Designing a nanobody against a YdhG-like protein

The target is a YdhG-like domain-containing protein from Pelagimonas, or possibly one domain of it. Its binding site combines a helix, which mixes small nonpolar side chains with acidic ones, and neighbouring strands bearing aromatic and basic residues.

Target sequence: MDAQITAELDAAVVELLLEICPEVRFVPKYGGKLFEAVAGDASSQFGGYFFYKNHMNIEFTKGVNLADPTGILHGAGKLRRHIKITSMQELQTAAVRELIGQAADRA

Starting nanobody: EVQLQASGGGLVQAGGSLRLSCAASRSIGNMLQMGWYRQAPGKQRELVASITRFDMEIYPDSVKGRFAISRDNAENTVYLQMNSLKPEDTAVYYCNTLLTRTLQFWGQGTQVTVSS

Computed backbone of the complex, before any changes:
């Protein structure tokens, strides 16, 4: 993914997460960061964001439990689901914000 | 208002190293992002390195493995370590900070010239 676009998406994810969950911490992980709702409590980790060659994923640890009326969650795992993001426009939708809000509330 | 002062540019032989510094007039710990951009004559300004509030580092392929961004929140300073410099790295280098996604500040440029 282009470095300028990656930098813009990263800043936007950070801002969005802090707006929804002001106490969130970002825990380093290869290729991205985990969202931790309670500082120092690994069991409070509810998702993360990760950059790939052509997109960013926002992952939800227990994404199977989220209401997804617009159908943007992907994944075949037992619990984990993700959203694929290729642009700021995709990131800045009500559907994405709603999913993050649900995940943070359940954390 | 954030004032940024870039320094550390100069003339260096190909294969050499330089370290750029960007001193901020205010605390940098809560800024969303700080970064370095460069502009060569006749070209668009391009991102060279970015470090986010939570220390994610972002580099274009042209400098990855050669350049390293870092920050010191106690000194309100961001650094760019440039190694294995090539003549194509010749440009004016600018530091930048993003206080919010829509509010950013730019420093004055510092010239980096890499001779063959």
């Amino acid at each position: 993914m282009d470095a300028q676009i990656t930098a813009e998406l990263d800043a936007a994810v950070v801002e969005l997460l802090l707006e929804i969950c002001p106490e969130v911490r970002f825990v380093p992980k290869y290729g991205g960061k985990l969202f931790e709702a309670v500082a120092g409590d690994a069991s409070s980790q509810f998702g993360g964001y990760f950059f790939y060659k052509n997109h960013m994923n926002i992952e939800f640890t227990k994404g199977v439990n989220l209401a997804d009326p617009t159908g943007i969650l992907h994944g075949a795992g037992k619990l984990r689901r993700h959203i694929k993001i290729t642009s700021m426009q995709e990131l800045q939708t009500a559907a994405v914000r709603e999913l993050i809000g649900q995940a943070a509330d359940r954390a | 208002e954030v004032q940024l002062q870039a320094s550390g540019g100069g003339l260096v032989q190909a294969g050499g190293s330089l370290r750029l510094s960007c001193a901020a007039s205010r605390s940098i710990g809560n800024m969303l992002q700080m970064g370095w951009y460069r502009q060569a004559p006749g070209k668009q300004r391009e991102l060279v390195a970015s470090i986010t509030r939570f220390d994610m580092e972002i580099y274009p392929d042209s400098v990855k493995g050669r350049f390293a961004i870092s920050r010191d929140n106690a000194e309100n300073t961001v650094y760019l370590q440039m190694n294995s410099l090539k003549p194509e790295d010749t440009a004016v280098y600018y530091c930048n900070t993003l206080l919010t996604r829509t509010l950013q500040f730019w420093g004055q440029g510092t010239q980096v010239t890499v001779s063959s």

Every structure and binding effect described here is computed, not measured. Residues are numbered sequentially along each chain, not by an antibody scheme, and all mutations are in the binder.

At the start, the binder's CDR1 loop rests Leu32 against target Val14 and Glu15, while its Gln33 hydrogen-bonds to the backbone of target Ala7. In CDR2, Thr52 hydrogen-bonds to target Asp10, Phe54 and Met56 span the helix and strands, and Ile58 lies along the helix. Arg101 in CDR3 forms a salt bridge with target Glu15, and framework residues meet target Ala3 and Gln4.

1. Gln33Arg is predicted to bind much more tightly than the starting design. Arginine keeps the hydrogen bond to the backbone of target Ala7 and also packs against that residue, while CDR2 picks up contacts with target Ala11, Leu18 and Arg25. The gain may reflect closer seating of the whole binder. This variant becomes the running best.

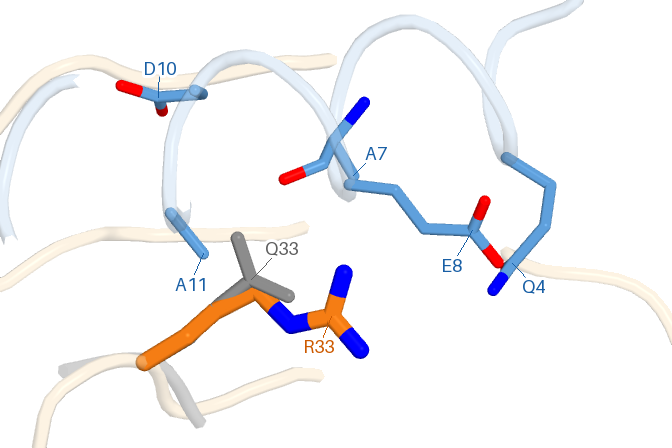
Gln33Arg, with the old side chain in gray, the new one in orange, and target residues including Ala7, Asp10 and Ala11 in blue. Throughout, dashed lines are the polar contacts of just the one model drawn; only those that persist from model to model count as bonds in the text.

2. Met56Phe is strongly disfavored by the calculation. Methionine reaches target Asp10, Gly32, Lys33, Tyr49 and Phe51, whereas phenylalanine meets only Lys33, and binder Thr52 loses its hydrogen bond to target Asp10. A rigid ring probably cannot follow the space that a flexible chain fills.

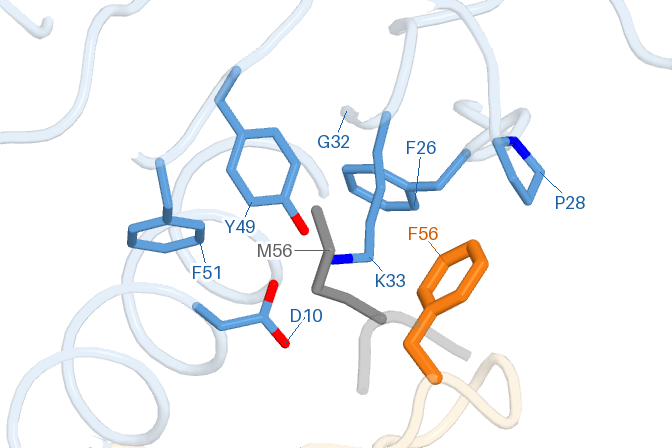
Met56Phe beside target Asp10, Gly32, Lys33, Tyr49 and Phe51.

3. Leu32Phe + Thr52Tyr gives a large predicted loss. Both original residues lie against target Ala11 and Val14, and with two aromatic replacements the binder cannot be placed reliably. Crowding against the helix is plausible, though either mutation could be responsible.

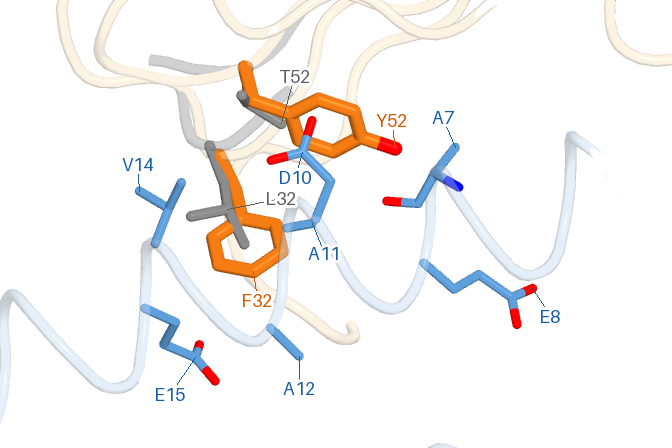
Leu32Phe + Thr52Tyr laid onto the earlier design's pose, near target Asp10, Ala11, Val14 and Glu15.

4. Asp55Gly is predicted to destabilize the complex greatly. Either residue only grazes target Lys33, so direct contact does not explain the result. Elsewhere, binder Phe54 loses target Arg25, and binder Ile58 trades target Phe51 for Asp10. Glycine's backbone freedom may loosen CDR2.

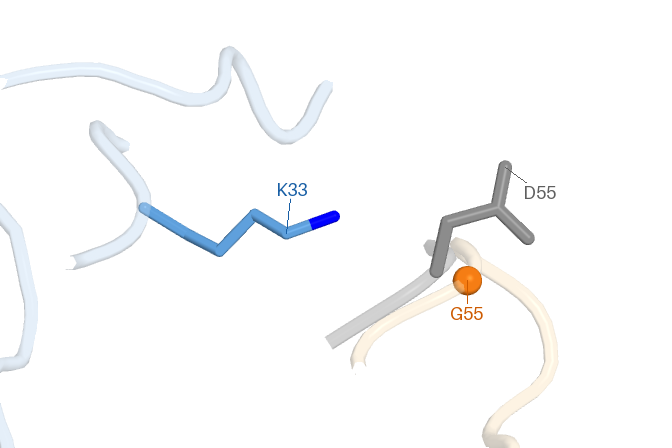
Asp55Gly next to target Lys33.

5. Thr52Asn outperforms the running best in silico. Asparagine keeps the hydrogen bond to target Asp10 and adds one to Tyr49, while giving up contact with Ala11. Its amide reaches farther than threonine's hydroxyl, and linking the target's helix to a strand probably explains the gain. Binder Phe54 also picks up target Val24. The mutation is carried forward.

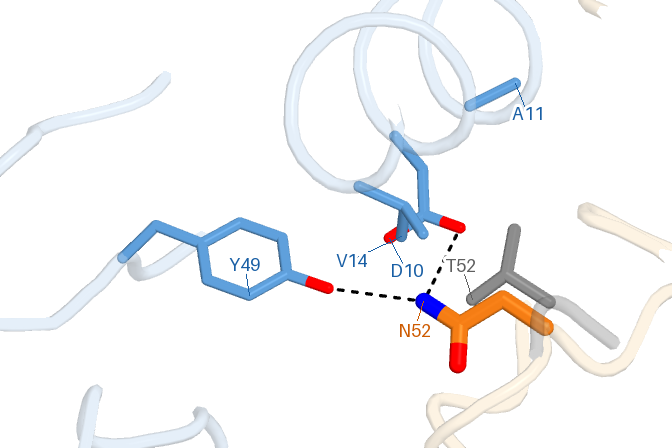
Thr52Asn with target Asp10, Ala11, Val14 and Tyr49.

6. Phe54Asp + Met56Tyr is predicted to bind far more weakly, and no dependable binding mode emerges. Binder Phe54 normally covers target Val14, Leu18, Val24, Arg25 and Phe26, a largely nonpolar patch that should suit a carboxylate poorly. Tyrosine also puts a ring back at position 56, so both changes may contribute.

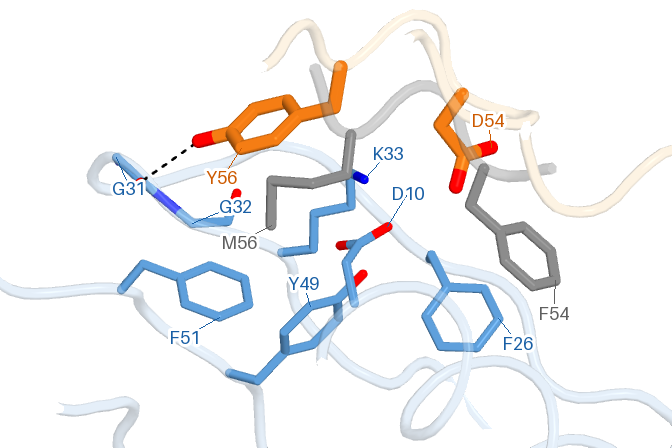
Phe54Asp + Met56Tyr among target Asp10, Phe26, Lys33 and Tyr49.

7. Met31Ile + Arg33Gln is predicted to stabilize the complex. Arginine by now only packs against target Ala7, whereas the restored glutamine hydrogen-bonds to the Ala7 backbone and to Asp10, and lies against Ala7 and Ala11. Neither residue at binder position 31 makes lasting contact with the target. Glutamine may fit better now that Asn52 is present, but an indirect effect of isoleucine cannot be excluded. Both mutations enter the running best.

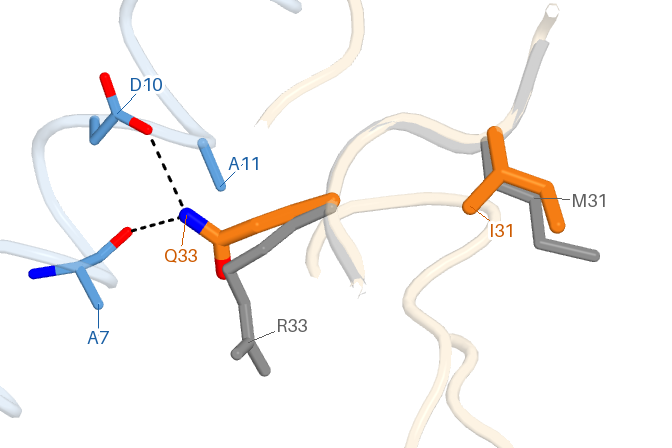
Met31Ile + Arg33Gln, shown with target Ala7, Asp10 and Ala11.

8. Leu32Ile leaves predicted binding about the same. Isoleucine retains target Ala11 and Val14 but not Glu15, and binder Tyr37 loses its hydrogen bond to target Gln4. An aliphatic side chain of this size seems sufficient here. The running best keeps leucine.

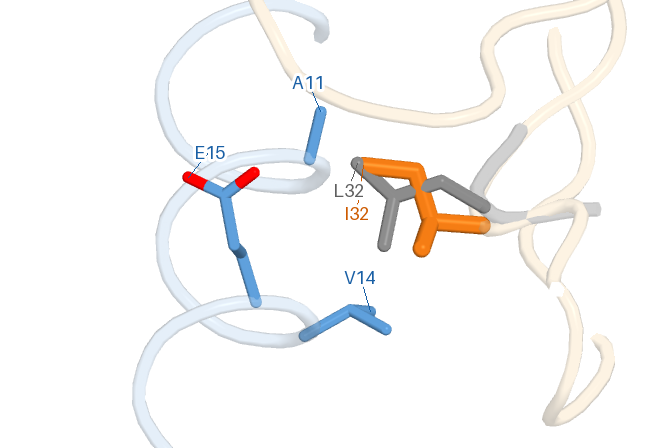
Leu32Ile beside target Ala11, Val14 and Glu15.

9. Asn52Tyr underperforms badly in silico. It removes the amide that bonds to target Asp10 and Tyr49, and the binder's placement becomes uncertain. Tyrosine alone is thus enough for a predicted loss, probably because its ring is too large for the space beside the helix.

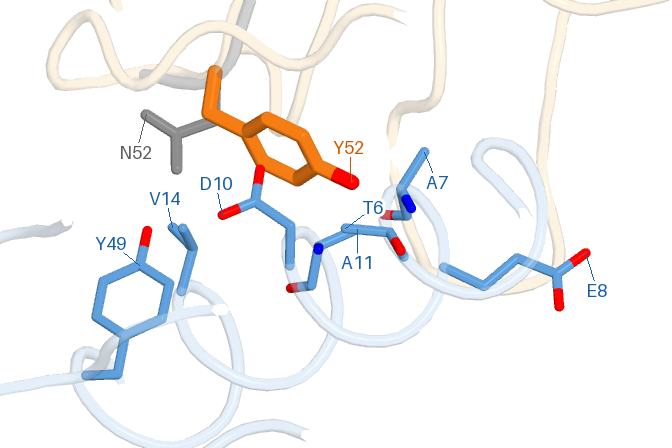
Asn52Tyr laid onto the earlier design's pose, near target Asp10, Val14 and Tyr49.

10. Asn52Tyr + Arg53Gln brings a large predicted loss. In the running best, binder Asn52 bonds to target Asp10 and Tyr49, and binder Arg53 touches target Leu18, close to the like charge of Arg25. The variant is modelled on another surface, with its tyrosine against target Ala67, Pro69 and Glu98, and its glutamine bonding to Glu98, Asp105 and Arg106. These new contacts more likely signal a spoiled original fit than a useful second site.

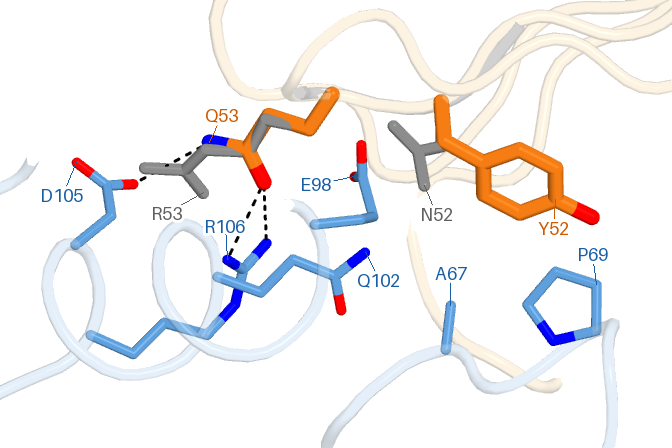
Asn52Tyr + Arg53Gln, with the earlier binder laid onto the variant's pose, near target Ala67, Pro69, Glu98, Asp105 and Arg106.

11. Met56Asn is roughly neutral in the calculation. Asparagine gives up target Gly32, Tyr49 and Phe51 but stays against Asp10 and Lys33, and hydrogen-bonds to Asp10. Binder Gln33 and Phe54 lose their bonds to target Asp10 and Lys33, respectively. The new bond may offset these losses, suggesting that a slim polar residue fits where a ring does not. Methionine stays.

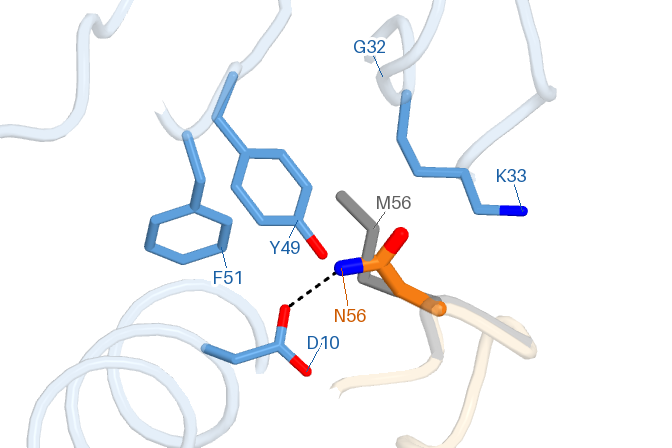
Met56Asn with target Asp10, Gly32, Lys33, Tyr49 and Phe51.

12. Leu32Phe + Thr100Leu is predicted to destabilize the complex severely. Binder Leu32 sits on target Ala11, Val14 and Glu15, while binder Thr100 only brushes Glu15; the variant has no trustworthy pose. Phenylalanine again looks too bulky for position 32, though it has not been tested alone.

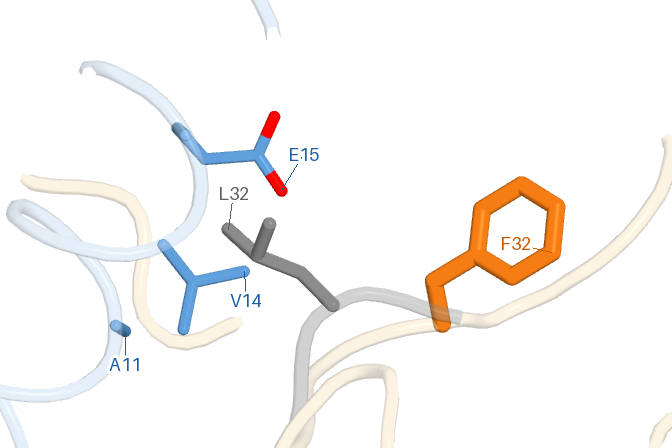
Leu32Phe near target Ala11, Val14 and Glu15.

13. Asp55Ser makes no appreciable difference to predicted binding. Serine, like aspartate, makes only glancing contact with target Lys33. The negative charge therefore seems dispensable, which fits the idea that glycine's cost lies in loop flexibility. The running best is unchanged.

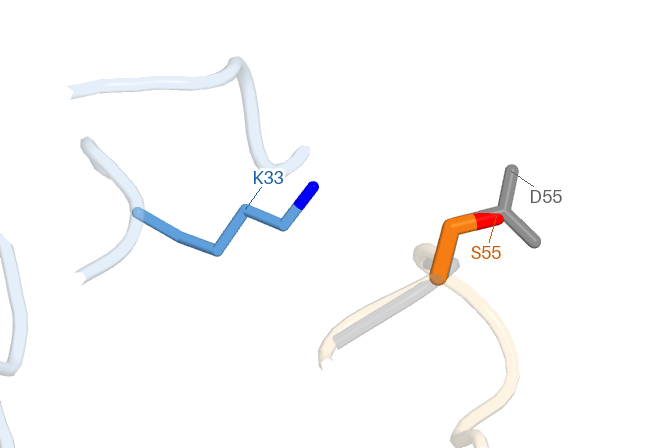
Asp55Ser next to target Lys33.

14. Phe54Tyr + Tyr59Ile is predicted to bind more weakly. The new tyrosine keeps target Val14 and Phe26 and the backbone hydrogen bond with Lys33, but loses Leu18, Val24 and Arg25. Binder position 59 gives up only a faint touch on target Ala3. A hydroxyl ill suited to the nonpolar patch is the likelier cause, although the pair does not isolate it.

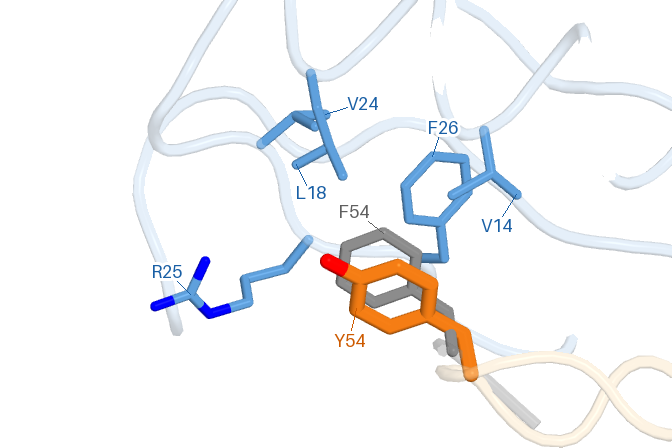
Phe54Tyr with target Val14, Leu18, Val24, Arg25 and Phe26.

15. Leu32Asn + Ile58Ser is heavily disfavored by the calculation. The leucine covers target Ala11, Val14 and Glu15, and the isoleucine covers Thr6, Ala7 and Asp10. With polar residues at both positions, no convincing complex is found, presumably because too much nonpolar packing along the helix is gone.

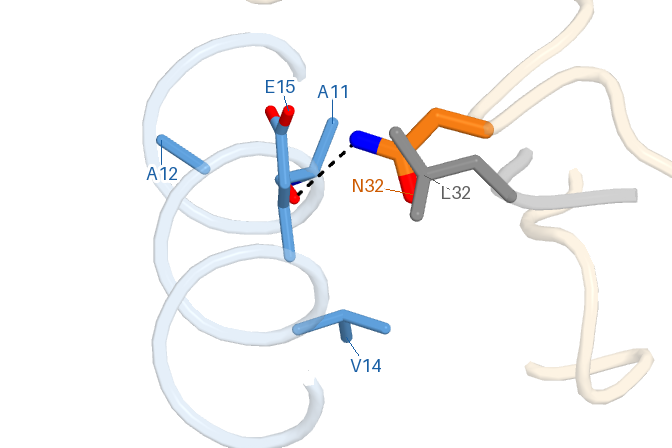
Leu32Asn beside target Ala11, Ala12, Val14 and Glu15.

16. Gln33Tyr underperforms the running best in silico. Glutamine's hydrogen bonds to target Ala7 and Asp10 disappear, leaving a marginal contact with Ala11. Glutamine and arginine can both bend toward the helix backbone, which a stiff ring apparently cannot.

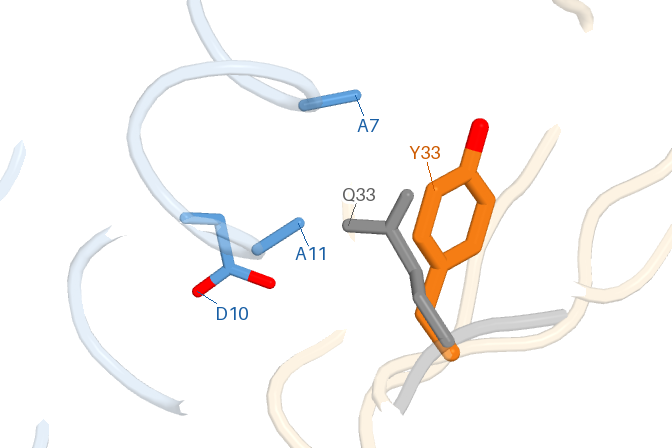
Gln33Tyr with target Ala7, Asp10 and Ala11.

17. Asn52Asp + Asp55Ile is predicted to bind much more weakly. The new aspartate forms a salt bridge with target Lys33, but loses the hydrogen bonds to Asp10 and Tyr49 and puts a negative charge beside Asp10. Binder Gln33 also loses its bond to that residue. Repulsion is a likely cause, though isoleucine, which makes no stable target contact, could also disturb the loop.

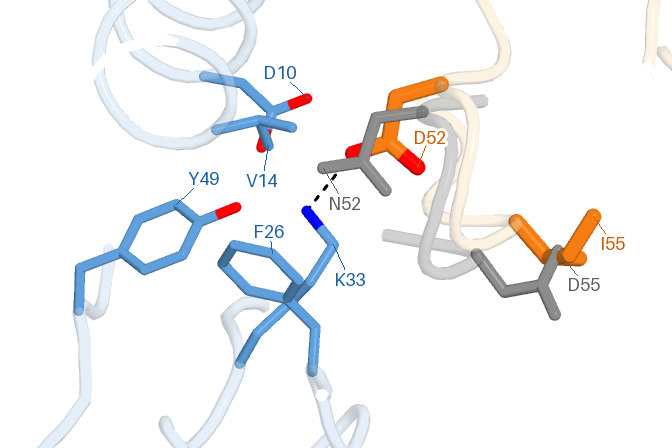
Asn52Asp + Asp55Ile near target Asp10, Lys33 and Tyr49.

18. Leu32Arg + Arg101Ser produces a large predicted loss. Serine cannot reproduce binder Arg101's salt bridge to target Glu15 and offers little to pack against Ala11 and Ala12. Replacing leucine with arginine meanwhile brings charge toward target Ala11 and Val14. The variant cannot be positioned with confidence, and the two effects cannot be separated.

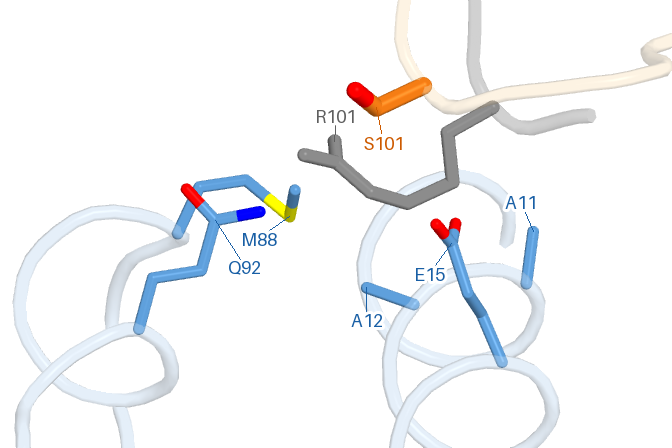
Arg101Ser with target Ala11, Ala12, Glu15, Met88 and Gln92.

The best design overall is variant 7. It differs from the start by Met31Ile + Thr52Asn, since position 33 has returned to glutamine. It is predicted to bind much more tightly than the starting nanobody, and its interface is modelled with confidence.

Final nanobody: EVQLQASGGGLVQAGGSLRLSCAASRSIGNILQMGWYRQAPGKQRELVASINRFDMEIYPDSVKGRFAISRDNAENTVYLQMNSLKPEDTAVYYCNTLLTRTLQFWGQGTQVTVSS

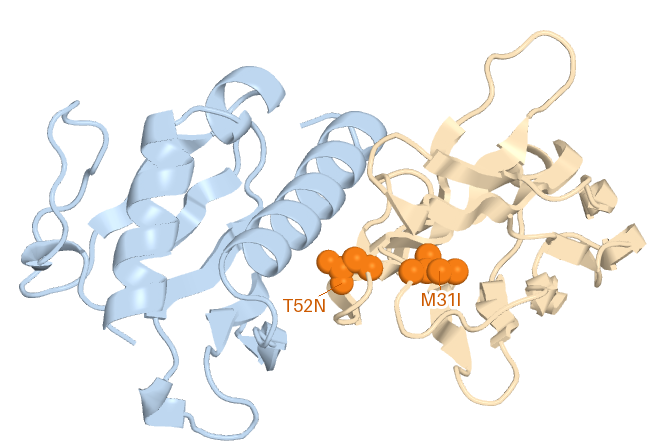
The whole final complex, with the target in pale blue, the binder in pale orange, and the Met31Ile and Thr52Asn side chains as orange spheres.

The predictions favor a binder that meets target Asp10 with neutral hydrogen-bond donors: asparagine at binder position 52, which also reaches target Tyr49, and alongside it glutamine at 33. Around them, they favor a medium aliphatic residue at 32, phenylalanine at 54 for the nonpolar patch, and a nonaromatic chain such as methionine or asparagine at 56. Binder Ile58 on the helix, Arg101 opposite target Glu15 and the noncontacting Ile31 are worth keeping, though the evidence for each comes from paired mutations. Position 55 accepts aspartate or serine.

The calculations disfavor the aromatic rings tried at binder positions 33, 52 and 56, and glycine at 55. Less conclusively, the paired mutations argue against a negative charge at 52, an aromatic or polar residue at 32, and added polarity at 54 or 58.